# A nanobody against a YgdI/YgdR-like lipoprotein

An exposed β-strand poses a double chemical problem: its backbone needs hydrogen-bond partners to replace water, while its side chains need a surface that matches their shape and charge. The site on this target, a YgdI/YgdR-like SH3-like domain-containing lipoprotein from Enterobacterales, offered a largely nonpolar strand with lysines, arginines and a glutamate nearby. All structures and binding effects described here were predicted by computation, and none was measured.

Target sequence: MKKLSCLTAVVLALTLTGCASDYVINTKSGDQFFAHGEPDRDRDTGMTSYTDMNGDYHLMNTNDIAGIVKK

Starting nanobody: QVQLVESGGGLVQAGGSLRLSCTASGRTSSLTNMAWFRQAPGKEREFLATVLLGDDETYYMDSVKGRFTISRDKGKNTVYLQMDSLKPEDTAVYYCTAISSDSLLYSYWGQGTQVTVSS

Predicted starting complex, target first:
Amino acid sequence: MKKLSCLTAVVLALTLTGCASDYVINTKSGDQFFAHGEPDRDRDTGMTSYTDMNGDYHLMNTNDIAGIVKK
Amino acid sequence: QVQLVESGGGLVQAGGSLRLSCTASGRTSSLTNMAWFRQAPGKEREFLATVLLGDDETYYMDSVKGRFTISRDKGKNTVYLQMDSLKPEDTAVYYCTAISSDSLLYSYWGQGTQVTVSS
Repeated sequence: MKKLSCLTAVVLALTLTGCASDYVINTKSGDQFFAHGEPDRDRDTGMTSYTDMNGDYHLMNTNDIAGIVKK
Repeated sequence: QVQLVESGGGLVQAGGSLRLSCTASGRTSSLTNMAWFRQAPGKEREFLATVLLGDDETYYMDSVKGRFTISRDKGKNTVYLQMDSLKPEDTAVYYCTAISSDSLLYSYWGQGTQVTVSS
């Protein structure tokens, strides 16, 4: 049964991995953005990517970031 | 590897002023940014202001711009938060924090200092 297999996979994933943490990105302009999971800095492009609380992907200039706090 | 110690908190009347200090010790040469956060009871930590240690540029949240001033003393590895026109809503534990050159995360945190503004 596909439903039974899905349930089993979800339980195993939760037991083998830690919970993803939330992060707040504080910008130099005084804005805040909320990320699910640690934002990913790309040193080659100078951009930082993150997934928001709705699961949507975002990309921002790393130079605009004042700092990131783990909740 | 880096320790941050806040001081200068206390009880103050509304409309008053306080200056908080944060002194860094240990391997401070790797630090790039220092910042102030606060946490009021039952609320999440709130970013207030930051200073870039390379060029002393400062950035503020709109909620405190014009009332709070972040500054530093390079000779003492010390960052200050001057808080003017204090309101009861500013009552919180104030935290100093820092970012090292290998990260965008605030990785070092002080113990916090209590600020209480009475009406």

Numbering runs sequentially along each chain, without an antibody numbering scheme. In the starting model, the binder's CDR3 ran along target residues G67 to V69, and its L104 and Y106 both made backbone hydrogen bonds with target I68. CDR1, CDR2 and the framework supplied further contacts. Every swap was made in the binder, and each variant was compared with the baseline, the best design up to that point.

## CDR2 and the CDR3 strand

The first variant was Y59->S/Y106->A. In CDR2, Y59 had rested against target K28, while Y106 covered target G67, I68 and V69. The pair was far inferior by the score. No reliable binding mode emerged, plausibly because removing two aromatic rings left too little surface to bury.

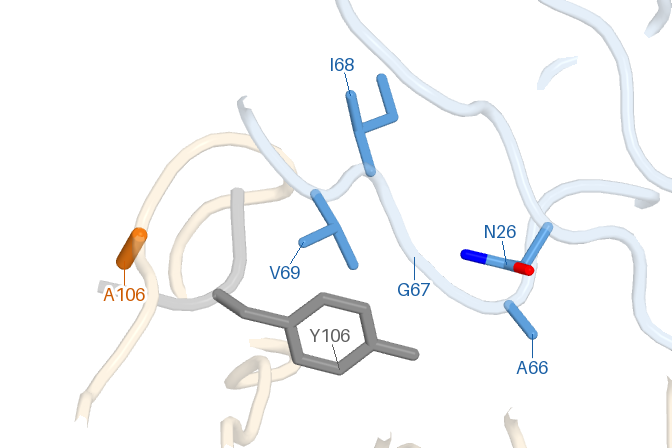
Y106->A near target G67, I68 and V69, with the old side chain in gray, the new one in orange and target residues in blue. Throughout, dashed lines are the polar contacts of just the one model drawn; some don't hold up in repeat predictions, and the text doesn't count them.

In L52->V/L105->W, the CDR2 leucine had only grazed target K28, whereas L105 lay against target Y23 and I68. These swaps were predicted to destabilize the complex severely. The binder could not be placed with confidence; an indole may have been too bulky between the two strand-pairing residues.

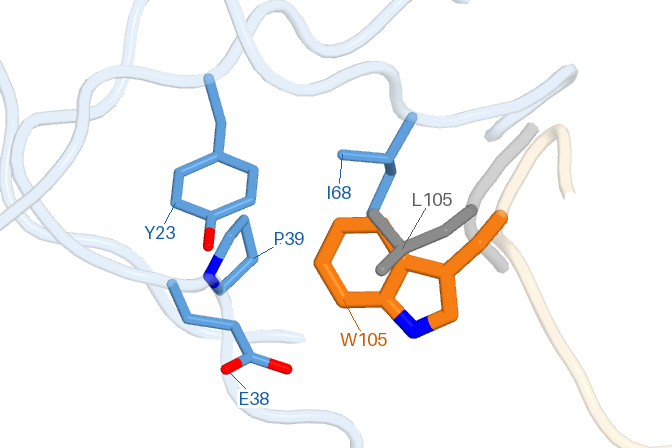
L105->W beside target Y23, E38 and I68.

Y59->F/Y106->S returned to the tyrosines on target K28 and the G67 to V69 stretch. By the score it fell far below the baseline. Its docking was uncertain too. Since phenylalanine preserved the ring at 59, losing the ring at 106 seemed the likelier cause.

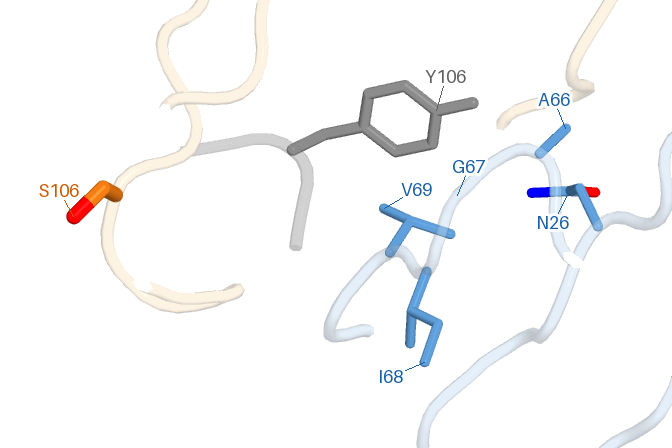
Y106->S laid onto the baseline pose, near target G67, I68 and V69.

L52->M/Y106->R altered the light contact with target K28 and the aromatic cover over target V69. A large destabilization was predicted, and no dependable pose was found. A flexible, charged arginine was probably a poor substitute for a flat ring on this nonpolar patch.

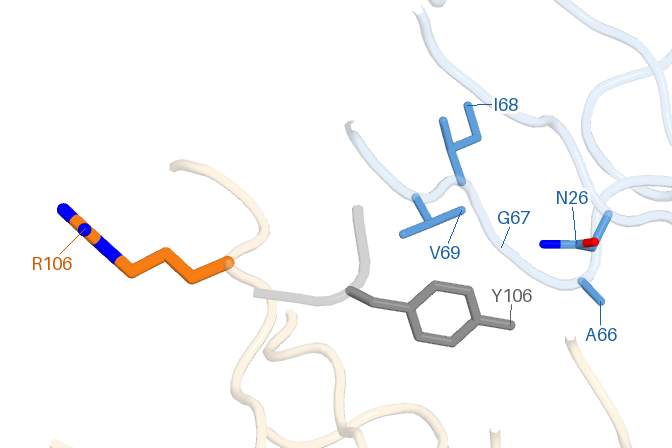
Y106->R superimposed on the baseline pose, with target G67, I68 and V69.

L52->W/L104->D replaced the leucine near target K28 and another nestled among target R41, T62 and I68. The variant was greatly inferior by the score. Its placement remained unresolved, leaving both the bulk at 52 and the cost of burying a carboxylate at 104 as possible reasons.

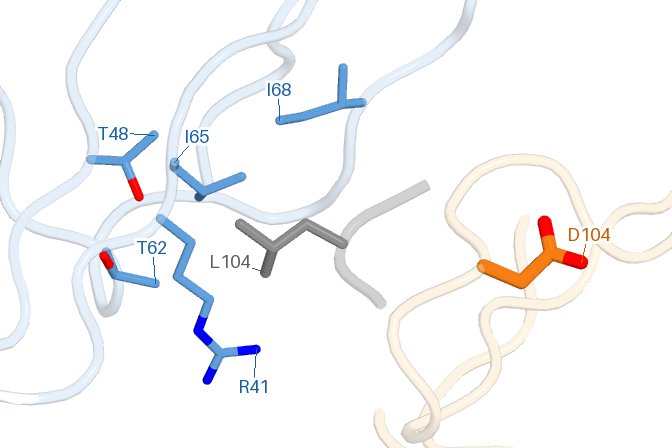
L104->D overlaid on the baseline pose, among target R41, T62 and I68.

L104->P/Y106->F changed both residues whose backbones bonded to target I68. The prediction was a heavily destabilized complex, with no trustworthy pose. Proline lacks an amide hydrogen and constrains the backbone, so it may have disrupted the strand pairing and masked any effect of the phenylalanine.

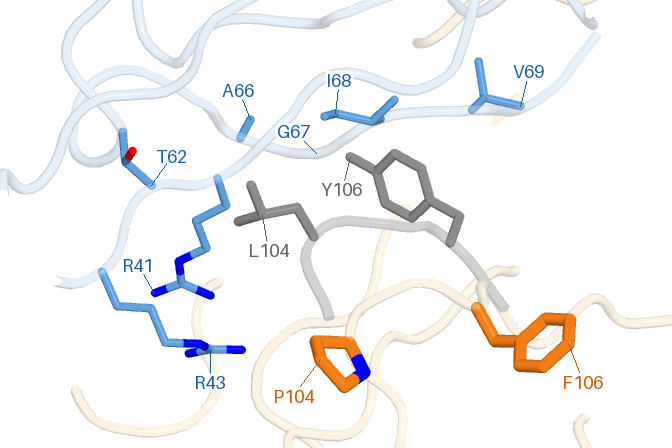
L104->P/Y106->F laid onto the baseline pose, near target R41, T62 and G67 to V69.

## The CDR3 strand and CDR1

S100->E/L105->I paired a serine that had no persistent target contact with the leucine on target Y23 and I68. This variant was superior by the score and became the baseline. I105 kept the contact with I68 and met target E38 in place of Y23, while E100 found no lasting partner. A β-branched isoleucine may have favored the extended backbone, but neither swap was tested alone.

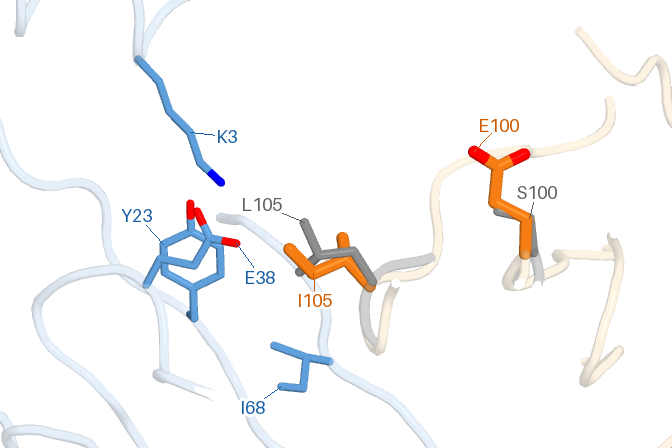
S100->E/L105->I with target Y23, E38 and I68.

Next came N33->Y/I105->Y. In CDR1, N33 had hydrogen-bonded to the backbone of target A66, and I105 had touched target E38 and I68. The swaps were predicted to destabilize the complex. Y33 bonded to target K28 instead, and Y105 added target Y23 and a hydrogen bond to E38, but the binder's F37 lost target V69. The new polar contacts apparently did not repay what was given up.

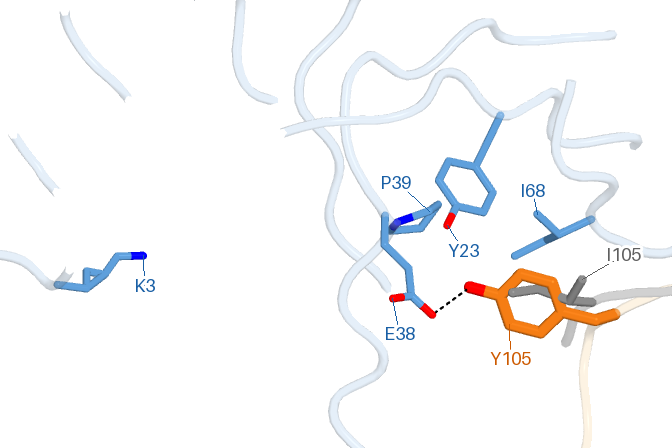
I105->Y beside target Y23, E38 and I68.

Y59->P/L104->I changed the ring on target K28 and the leucine against target R41, T62 and I68. It proved far inferior by the score. P59 still touched K28 and I104 kept its backbone bond, but I104 no longer reached T62, and the binder's M61 lost target G30. Earlier branching at 104 may have fitted poorly, or proline may have disturbed the CDR2 region.

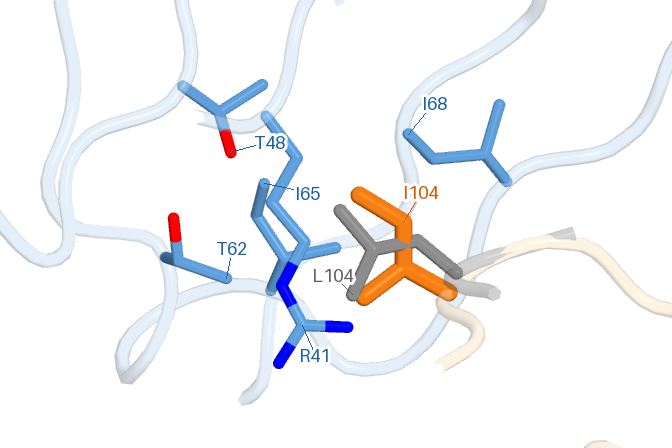
L104->I among target R41, T62 and I68.

N33->G/L104->D removed the amide bonded to target A66 and the leucine that reached target T62. A strong destabilization was predicted. D104 formed a salt bridge with target R41 and stayed on I68, but lost T62, and G33 made no stable contact. An ion pair, which must pay for shedding water, probably could not offset those losses.

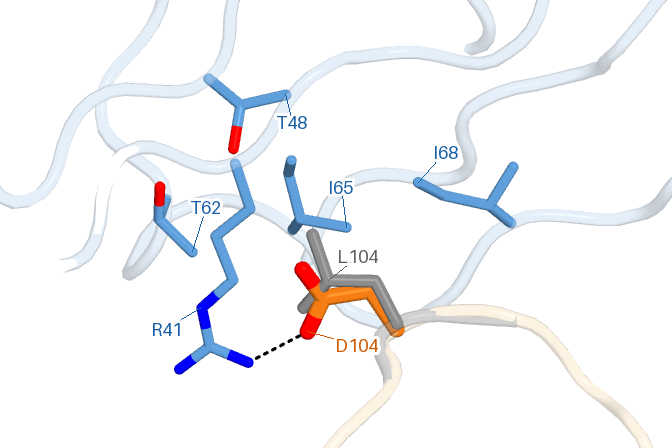
L104->D near target R41, T62 and I68.

In Y106->F/S107->G, the tyrosine had covered target G67 to V69, and the serine had made no consistent contact. This pair was predicted to stabilize the complex and was carried forward, joining E100 and I105 in the baseline. F106 retained G67, V69 and the backbone bond to I68, though it no longer leaned on I68 itself; G107 remained uninvolved. The contacts did not explain the gain, which might have come from shedding a hydroxyl or freeing the backbone.

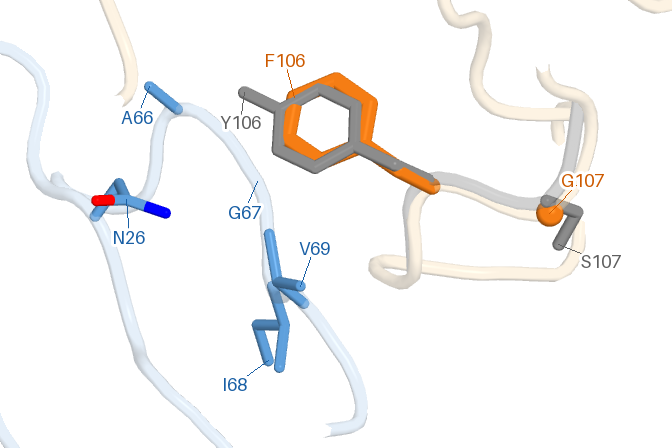
Y106->F/S107->G near target G67, I68 and V69.

## CDR3 and the charged rim

Y59->V/I105->V trimmed the side chains lying on target K28 and on target E38 and I68. The result was about level by the score, so the baseline stayed. V59 still touched K28, and V105 held I68 while trading E38 for Y23. Elsewhere, binder E57 gained a salt bridge to target K28, binder S101 a backbone hydrogen bond to target R41, and binder L104 a contact with target T48, while binder D102 lost its backbone bond to target R43. These changes may have roughly cancelled.

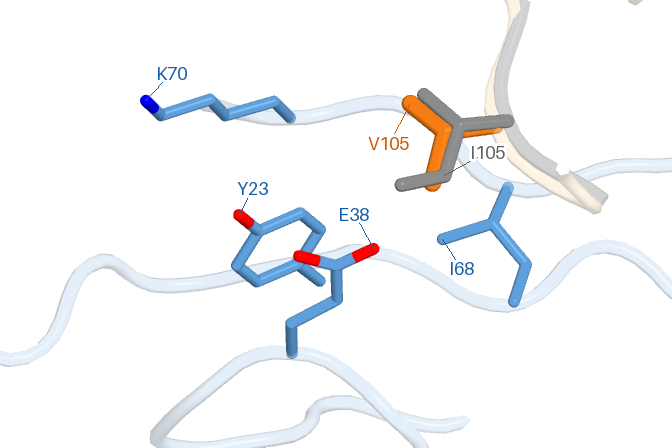
I105->V with target Y23, E38 and I68.

N33->M/D102->I made two polar residues hydrophobic. N33 had bonded to target A66, and D102 had held target R43 through a salt bridge and a backbone hydrogen bond. The complex was predicted to be far less stable. No convincing pose remained, perhaps because neither new side chain could supply the lost polar interactions.

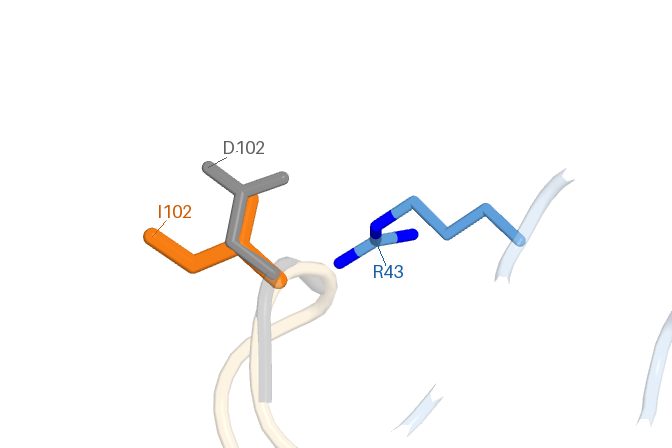
D102->I beside target R43.

Y59->D/L104->D put acids where a tyrosine had met target K28 and a leucine had met target R41, T62 and I68. By the score, this was much inferior. Salt bridges formed to both K28 and R41, but the binder shifted. Its F37, R45 and D62 picked up target N26, Q32 and S29, respectively, while its N33 lost target A66, D102 its backbone bond to target R43, and F106 target V69. Matching the charges seemed to come at the expense of the overall fit.

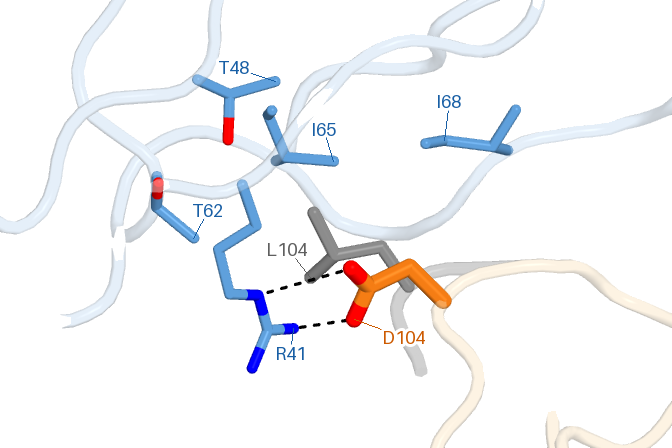
L104->D surrounded by target R41, T48, T62 and I68.

## CDR3 positions 103 to 106

S103->W/I105->Y enlarged a serine that skimmed target R41 and the isoleucine on target E38 and I68. A major destabilization was predicted. W103 gained almost no contact, while Y105 again reached target Y23 and hydrogen-bonded to E38. The contacts gave no clear reason, though two large rings may have strained the loop.

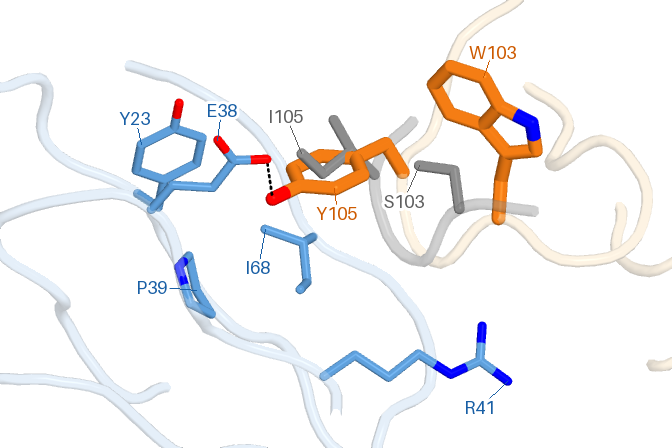
S103->W/I105->Y near target Y23, E38, R41 and I68.

S103->D/L104->Y changed that same serine near target R41 and the leucine among target R41, T62 and I68. The variant was inferior by the score. D103 made no salt bridge, and Y104 kept the leucine's partners while adding target I65. The extra contact may have reflected crowding more than a better fit.

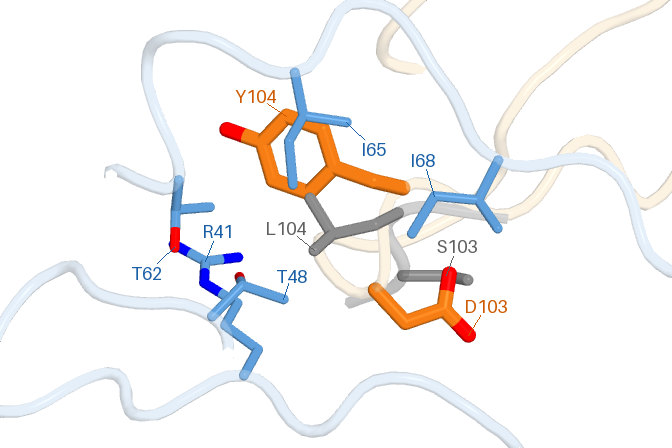
S103->D/L104->Y with target R41, T62, I65 and I68.

L104->Y/F106->Y replaced the leucine on target R41, T62 and I68 and the phenylalanine on target G67 and V69. This combination was predicted to destabilize the complex greatly. Y104 again reached target I65, Y106 settled back against I68, and both backbone bonds survived. The larger penalty than in the preceding variant hinted that 106 was better without a hydroxyl, although the two also differed at 103.

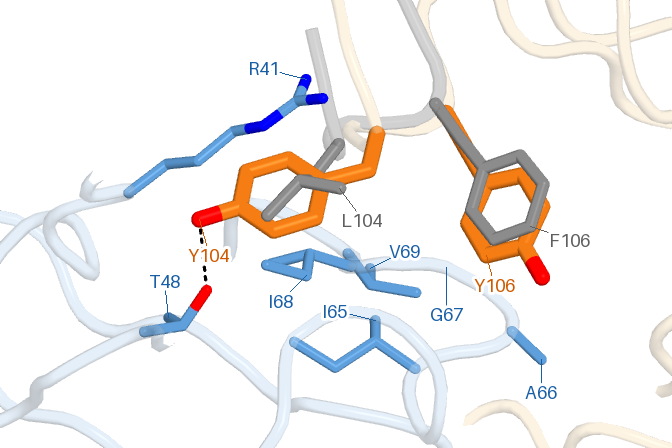
L104->Y/F106->Y near target R41, I65 and G67 to V69.

L104->V/I105->G shortened two neighbors that both touched target I68, one also reaching target R41 and T62 and the other target E38. It was inferior by the score by a wide margin. The binding mode became uncertain, probably because nonpolar surface was lost and glycine loosened the strand.

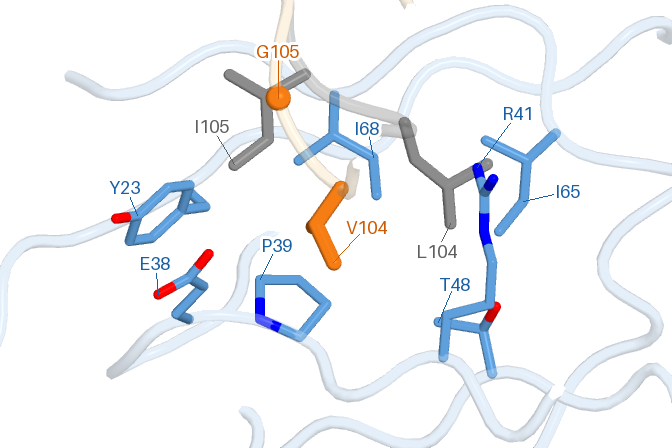
L104->V/I105->G among target Y23, E38, R41 and I68.

S103->W/L104->I replaced the serine brushing target R41 and the leucine spanning target R41, T62 and I68. A steep loss of stability was predicted. W103 hardly engaged R41, and I104 once more kept its backbone bond but missed T62. Leucine's shape may have mattered here, though the tryptophan could have shared the blame.

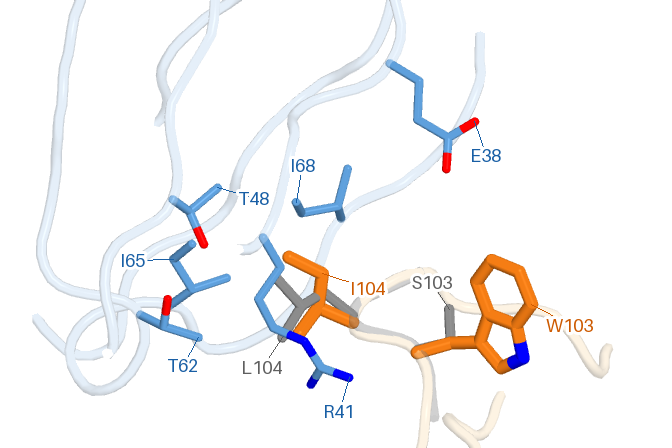
S103->W/L104->I beside target R41, T62 and I68.

## The whole interface

The best design carried S100->E/L105->I/Y106->F/S107->G. It was far superior to the starting nanobody by the score, and its interface was predicted with confidence.

Final nanobody: QVQLVESGGGLVQAGGSLRLSCTASGRTSSLTNMAWFRQAPGKEREFLATVLLGDDETYYMDSVKGRFTISRDKGKNTVYLQMDSLKPEDTAVYYCTAIESDSLIFGYWGQGTQVTVSS

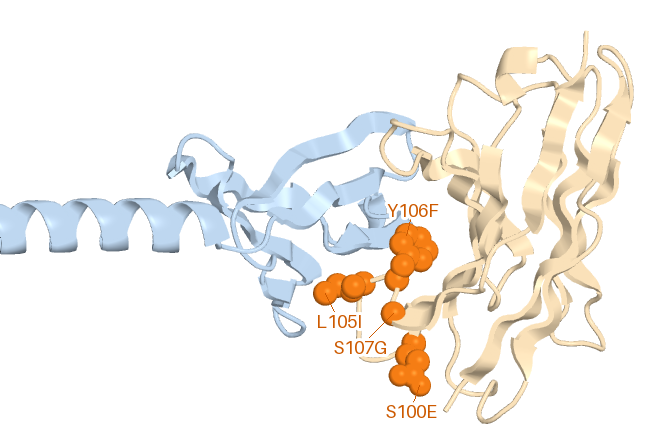
The final complex, with the target in pale blue, the binder in pale orange and the changed side chains as orange spheres.

The predictions favored a CDR3 that paired with target I68 through the backbones of binder positions 104 and 106. At 104 they favored leucine, which reached target R41, T62 and I68; every variant that replaced it fared worse, though each carried a second swap. Position 105 suited a compact aliphatic residue, isoleucine or perhaps valine, and 106 suited an aromatic ring over target G67 and V69, with phenylalanine in the best design. E100 and G107 accompanied the gains without steady target contacts, so their contributions remained unknown.

Around that core, the models favored keeping binder N33 bonded to target A66 and binder D102 paired with target R43. Target K28 accepted a nonpolar contact from tyrosine or valine at 59. The framework, never varied, placed F37 and W109 on target V69, F47 on target N26 and A66, and M61 on target G30 and Q32, while its E44 and R45 engaged target K71 and the backbone of K70.

The predictions argued against small or charged residues at 106, proline or aspartate at 104, glycine at 105, and large rings at 103 through 105. They favored a close nonpolar fit along the paired strand over extra salt bridges or hydrogen bonds gained at its expense.